Engineer: The target is a DUF1902 domain-containing protein from Rhizobiaceae: MAIYKKVSHRHIRKETDLVVTLIEGLGGPCAFLTDPAQGRDTIPIPVEEALAGAEQVIAGAPAPRELVVVDEEDLWDERWGTLTPDPERTIR

The starting binder is a nanobody: QVQLVESGGGLVQPGGSLRLSCAASGRGFLGYIMNWVRQPPGKGLEWVSGITPYGVTTTYADSVEGRFTIIRDNDKKMVYLQMTSLKTEDTAVYYCARTLTIGEDFDYEGQGTQVTVSS

Predicted complex (target, then binder):
Amino acid sequence: MAIYKKVSHRHIRKETDLVVTLIEGLGGPCAFLTDPAQGRDTIPIPVEEALAGAEQVIAGAPAPRELVVVDEEDLWDERWGTLTPDPERTIR
Amino acid sequence: QVQLVESGGGLVQPGGSLRLSCAASGRGFLGYIMNWVRQPPGKGLEWVSGITPYGVTTTYADSVEGRFTIIRDNDKKMVYLQMTSLKTEDTAVYYCARTLTIGEDFDYEGQGTQVTVSS
Repeated sequence: MAIYKKVSHRHIRKETDLVVTLIEGLGGPCAFLTDPAQGRDTIPIPVEEALAGAEQVIAGAPAPRELVVVDEEDLWDERWGTLTPDPERTIR
Repeated sequence: QVQLVESGGGLVQPGGSLRLSCAASGRGFLGYIMNWVRQPPGKGLEWVSGITPYGVTTTYADSVEGRFTIIRDNDKKMVYLQMTSLKTEDTAVYYCARTLTIGEDFDYEGQGTQVTVSS
């Protein structure tokens, strides 16, 4: 199963992170994929699609990038993988 | 869940400036697109501006682009609309609204704040 790193919005690294942010949509949880370094966001899309899109960007990147997940509403579902808090980046 | 309270409206002369505030409480602010919408007297709602969850993208209606700036502060759960070069056509009740995701529906929960631009 895939393992993803949970961070708080306060600890996003704008130079290197690809950020998947979970929100409650009309039909259930969905996500934004944000690339702060490129100044780009998606529209809300299915969570699996956002995760796969981030992995594709990382795989094609000329320098290392990191996929991180922001989940302020505790919407994560284990069907997507394991979400593990980063102890240095989830301090509230 | 989210409750939105708008403030900062008032009476201002054409060419003037005003800053609107939107205070969010409860759940469902962080991670959402936030918007300003307005209702001119006797007219329907019109979208004014939007800002993505981390402020990476801001968007504006053609009628306000270059004059209005949307800002958010996620730590304080605040959204602002900085308005400059105000025109009489900007007279409206202004609402802060959350995008409800796919389909671009808006969630209007506050009472709004009145902006009146008059000589």

Where do they meet?

Analyst: On the target's strands and neighbouring loops. Binder Y54 lies against target I12, V19, T21 and T34, binder Y32 against target I23 and E73, and binder D75 forms a salt bridge with target R10. Numbering runs sequentially along each chain, without an antibody scheme. All structures and binding effects here are computed estimates that experiments would have to confirm.

Engineer: Binder L100 only grazes target G25 and L26. Does L100I loosen the hold on the target?

Analyst: No, the predicted hold is about the same. Isoleucine rests more fully against both loop residues, apparently too small a change to matter alone. The starting design remains the parent, the best design so far, on which each mutant is built.

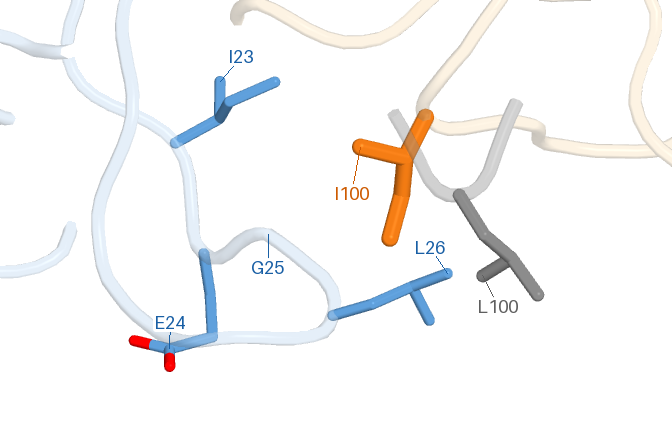
L100I beside target G25 and L26, with the old side chain gray, the new one orange and target residues blue. The close-ups each come from a single predicted structure, whose polar contacts are dashed; the description keeps to bonds found in a majority of the models.

Engineer: Binder V56 sits against target G39, R40 and D41. How does the V56H mutant bind compared with the parent?

Analyst: It is predicted to bind more weakly. Histidine has no reliable placement, so it is only a guess that its larger, more polar ring fits this strand poorly. Valine stays.

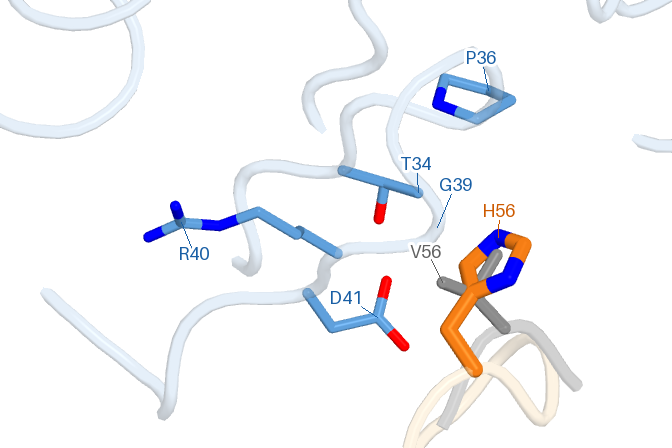
V56H beside target G39, R40 and D41.

Engineer: Binder R27 touches target E73 and hydrogen bonds to its backbone, while binder I102 has no lasting contact. Will R27D with I102M engage the target more strongly?

Analyst: No, less strongly in the prediction, and both are dropped. The pose is uncertain. Aspartate may be repelled by target E73 and D74, but the two mutations' effects cannot be separated.

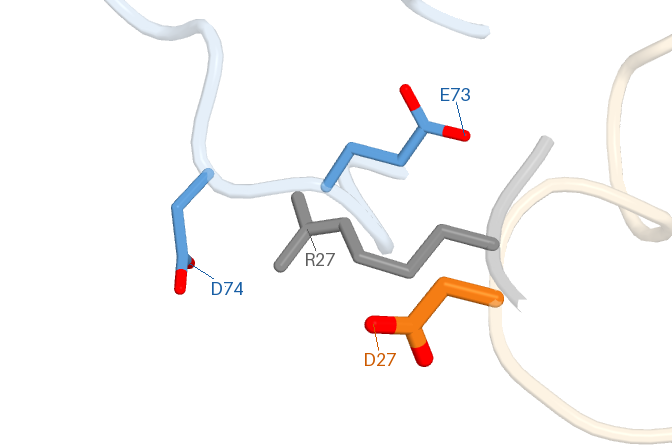
R27D near target E73 and D74.

Engineer: Binder I33 leans on target F32. Does I33T sacrifice binding strength?

Analyst: No, computed strength is roughly preserved. Threonine is also beta-branched and might fill similar space, though its position is unresolved. With no gain, the parent keeps isoleucine.

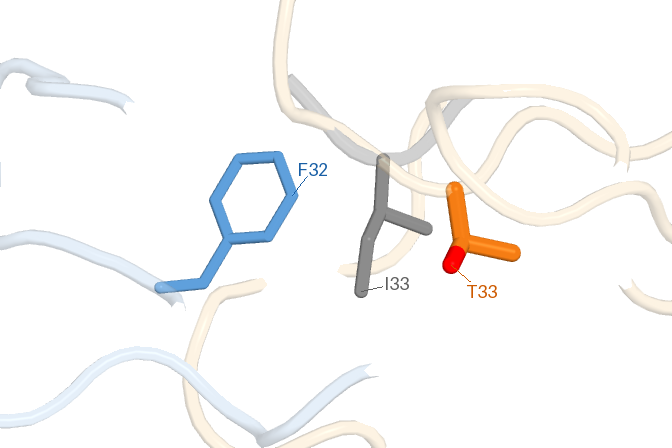
I33T beside target F32.

Engineer: Binder T101 contacts target P44. Should the T101M mutant bind worse than the parent?

Analyst: No, it is expected to bind about the same. Methionine only brushes target P44, so its extra length seems to buy nothing. The parent stands.

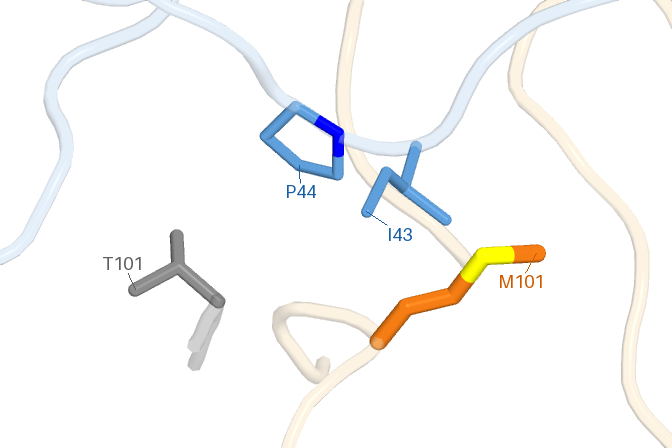
T101M near target I43 and P44, with the old binder overlaid on the new pose.

Engineer: Binder I102 has no steady partner on the target. How would I102G change engagement?

Analyst: It strengthens predicted engagement, and this mutant becomes the parent. Glycine makes no steady contact either, so contacts do not explain the gain. Its backbone freedom may help the binder's loop settle.

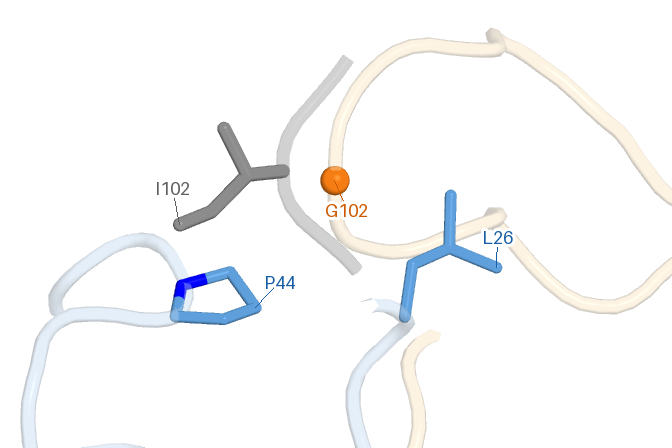
I102G with target L26 and P44.

Engineer: In this parent, binder T101 touches target P44 and hydrogen bonds to the backbone of target E24. Does T101P reduce the hold?

Analyst: Yes, the modelled hold is reduced, so threonine stays. Proline reaches target I23, G25, C30 and P44 but cannot donate a hydrogen bond. With these neighbours in the loop, the wider contact may not repay that loss.

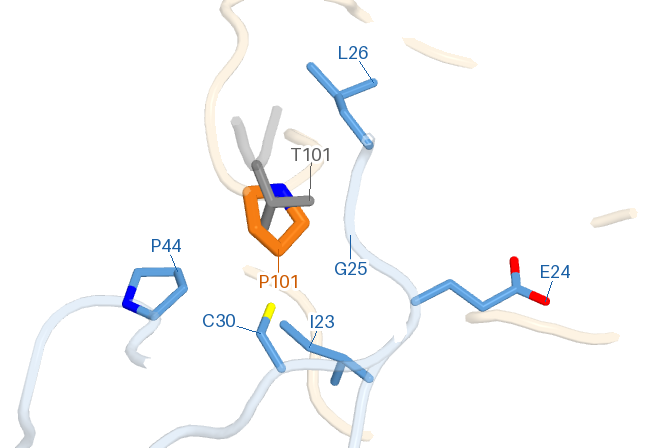
T101P among target I23, E24, G25, C30 and P44.

Engineer: Binder G31 lightly touches target T21, I23 and F32. How does G31D compare with the parent?

Analyst: Its predicted binding is weaker, and glycine is kept. No dependable pose emerges, but a charged side chain may be costly to fit against this largely nonpolar patch.

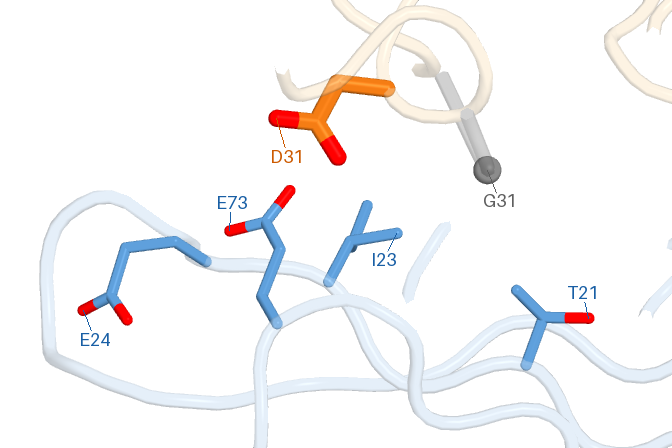
G31D near target T21, I23, E24 and E73.

Engineer: Binder I33 meets target F32, and binder T101 meets target E24 and P44. Will I33V with T101P engage more strongly?

Analyst: No, the pair is computed to engage less strongly and is set aside. Neither residue can be placed with confidence. T101P alone is already unfavorable in this parent, so valine need not be at fault.

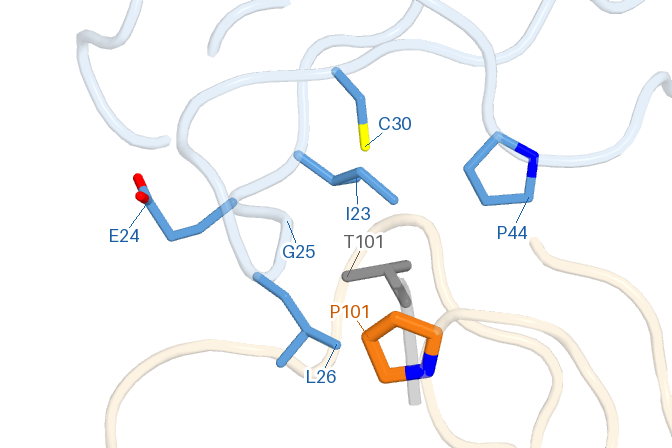
T101P with target I23, E24, L26 and P44.

Engineer: Binder T52 lies against target D41 and hydrogen bonds to it. Does T52S, together with I33M at the contact with target F32, sacrifice strength?

Analyst: Yes, predicted strength falls, and neither is kept. The new geometry is unclear. Both mutations remove beta branching, which might loosen the fit, but either could be responsible.

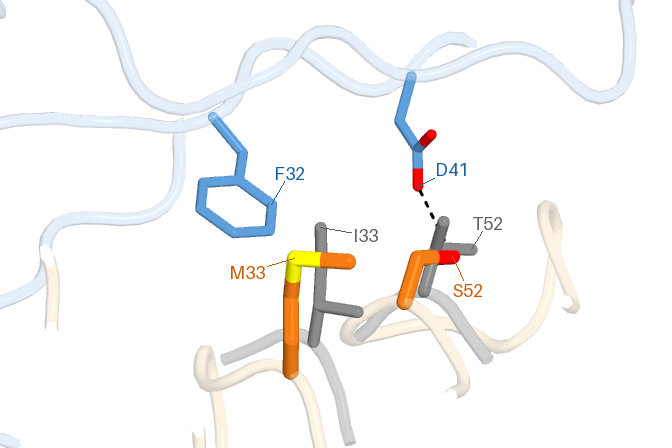
T52S and I33M beside target D41 and F32.

Engineer: Binder L100 now lacks a steady contact, while T101 still meets target E24 and P44. Should L100A with T101I bind worse?

Analyst: Yes, it is expected to bind worse than the parent, which stands. There is no trustworthy pose to explain why. Isoleucine lacks threonine's hydroxyl and alanine removes bulk, and either might unsettle the loop.

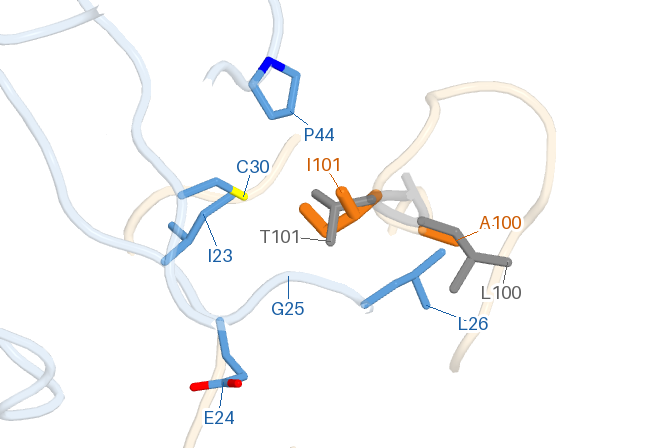
T101I and L100A near target E24, G25, L26 and P44.

Engineer: From those same residues and contacts, how would L100I with T101P change engagement?

Analyst: It strengthens modelled engagement, and both enter the parent. Binder I100 rests on target L26. Binder P101 nestles among target I23, G25, C30 and P44, and forms a backbone-to-backbone hydrogen bond with target L26. L100I alone is neutral in the starting design, and T101P beside leucine is unfavorable, so they appear to cooperate. Isoleucine may position the loop so that proline's carbonyl can accept that bond.

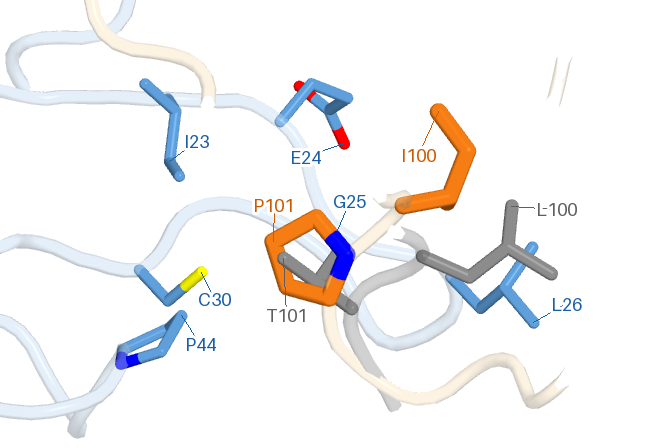
T101P and L100I among target I23, G25, L26, C30 and P44.

Engineer: Binder L30 lies against target H9 and E72. Does L30V reduce the hold?

Analyst: No, the predicted hold becomes firmer, and valine is carried forward. It keeps both partners. Elsewhere, binder R27 gains a salt bridge with target D74, binder D75 a backbone hydrogen bond to target R10, and binder I100 contact with target G25. Binder R27 and G28 lose hydrogen bonds to target E73. The shorter side chain may let the interface reseat.

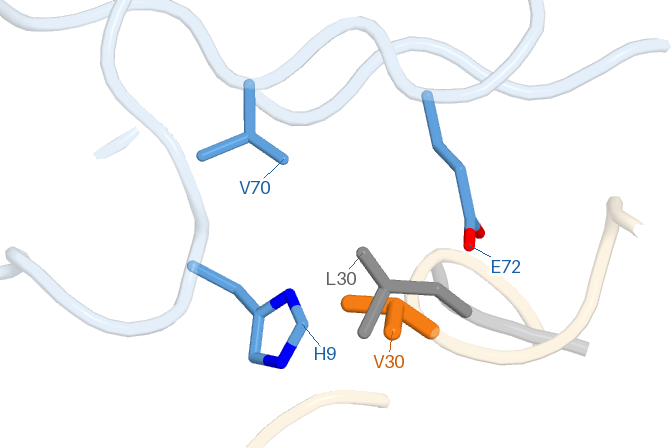
L30V beside target H9, V70 and E72.

Engineer: Binder M34 has no lasting target contact, and binder G103 just skims target L26. How does M34I with G103H bind relative to the parent?

Analyst: It is predicted to bind more tightly and becomes the parent. Histidine lies against target L26, while binder I34 still has no steady partner. Covering that leucine plausibly helps, but I34 could act within the nanobody's fold, so neither gets sole credit.

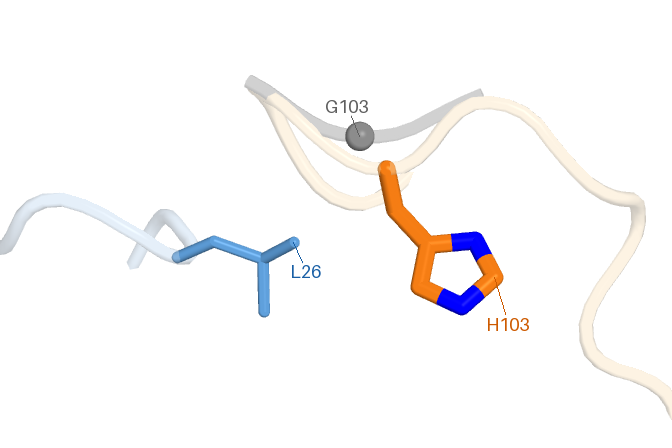
G103H beside target L26.

Engineer: Binder Y54 covers target I12, V19, T21 and T34, and hydrogen bonds to T21. Will Y54R engage more strongly?

Analyst: No, far less strongly by prediction, so tyrosine stays. Arginine touches target T34 and D41, abandoning the rest of the patch. Binder V56 and T57 lose their contacts with target D41, and binder D75 its salt bridge with target R10. New polar links to target H9, E72 and E73 apparently cannot compensate. The patch seems to suit an aromatic ring with a hydroxyl much better than a flexible, charged chain.

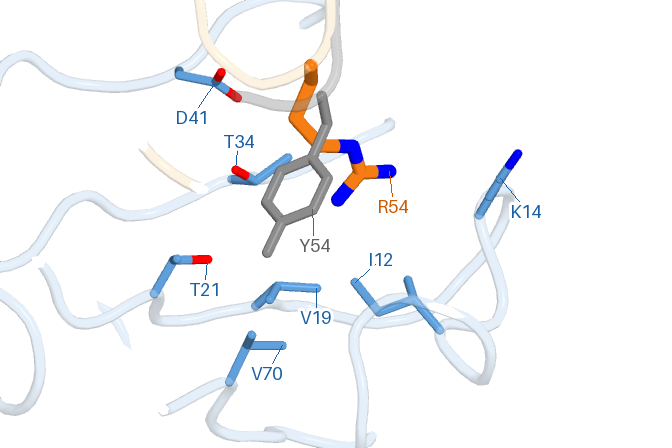
Y54R among target I12, V19, T21, T34 and D41.

Engineer: Binder G31 still only brushes target T21, I23 and F32. Does G31Y sacrifice strength?

Analyst: Yes, the computed loss is large, and glycine remains. Tyrosine reaches target T21, L22, I23, E72 and E73, hydrogen bonding to the E73 backbone. However, binder Y32 loses its bond to target E24 and its packing against E73, and binder I100 leaves target G25. Taken with G31D, this suggests that a sizeable side chain here crowds more useful contacts.

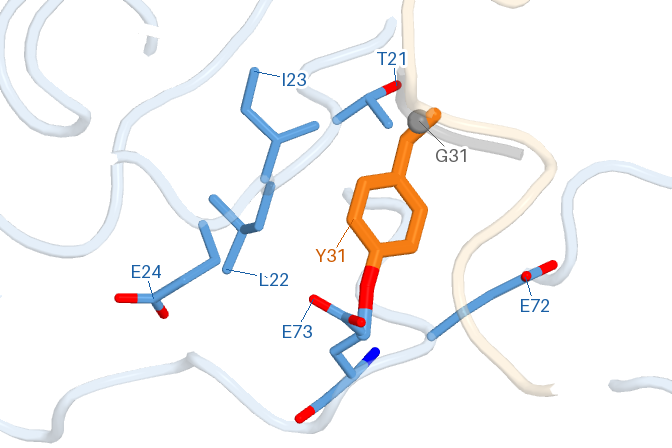
G31Y among target T21, L22, I23, E72 and E73.

Engineer: Binder V30 touches target H9 and E72, with a backbone hydrogen bond to E72, and binder H103 rests on target L26. Should V30N with H103Y bind worse?

Analyst: Yes, it is expected to bind worse, and both are discarded. Asparagine hydrogen bonds to target H9, as binder D75 now does, and touches target E72 without the backbone bond. Tyrosine keeps the contact with target L26. Losing valine's nonpolar fit may matter, but tyrosine could also contribute.

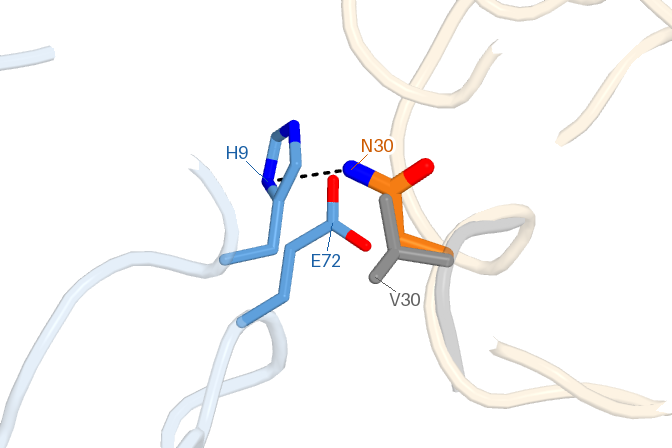
V30N beside target H9 and E72.

Engineer: Which design is best overall?

Analyst: The one carrying L30V, M34I, L100I, T101P, I102G and G103H. It is predicted to bind far better than the start, with a confidently modelled interface: QVQLVESGGGLVQPGGSLRLSCAASGRGFVGYIINWVRQPPGKGLEWVSGITPYGVTTTYADSVEGRFTIIRDNDKKMVYLQMTSLKTEDTAVYYCARTIPGHEDFDYEGQGTQVTVSS

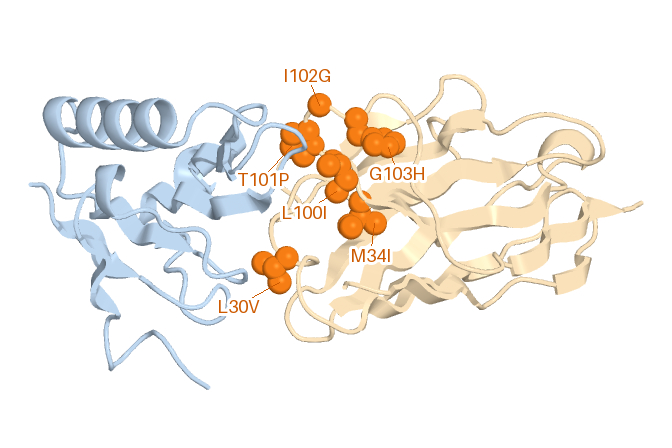
The final complex, with the target pale blue, the binder pale orange and side chains that differ from the start as orange spheres.

Engineer: What does this target want from a binder?

Analyst: The predictions favor tyrosine at binder 54 over target I12, V19 and T21, and glycine at 31, probably leaving binder Y32 room to meet target I23, E24 and E73. Compact binder residues line the strands: I33 and P53 at target F32, and T52, V56 and T57 at target D41. Binder V30 fits against target H9 and E72, while binder R27 and D75 offer opposite charges to target D74 and R10.

Around target L26, they favor binder I100 and P101 together, then glycine at 102, with H103 supported only alongside I34. They disfavor arginine at binder 54, histidine at 56, bulk or negative charge at 31, and proline at 101 beside leucine at 100. Added contacts are best avoided when they displace the ones the binder's tyrosines already make.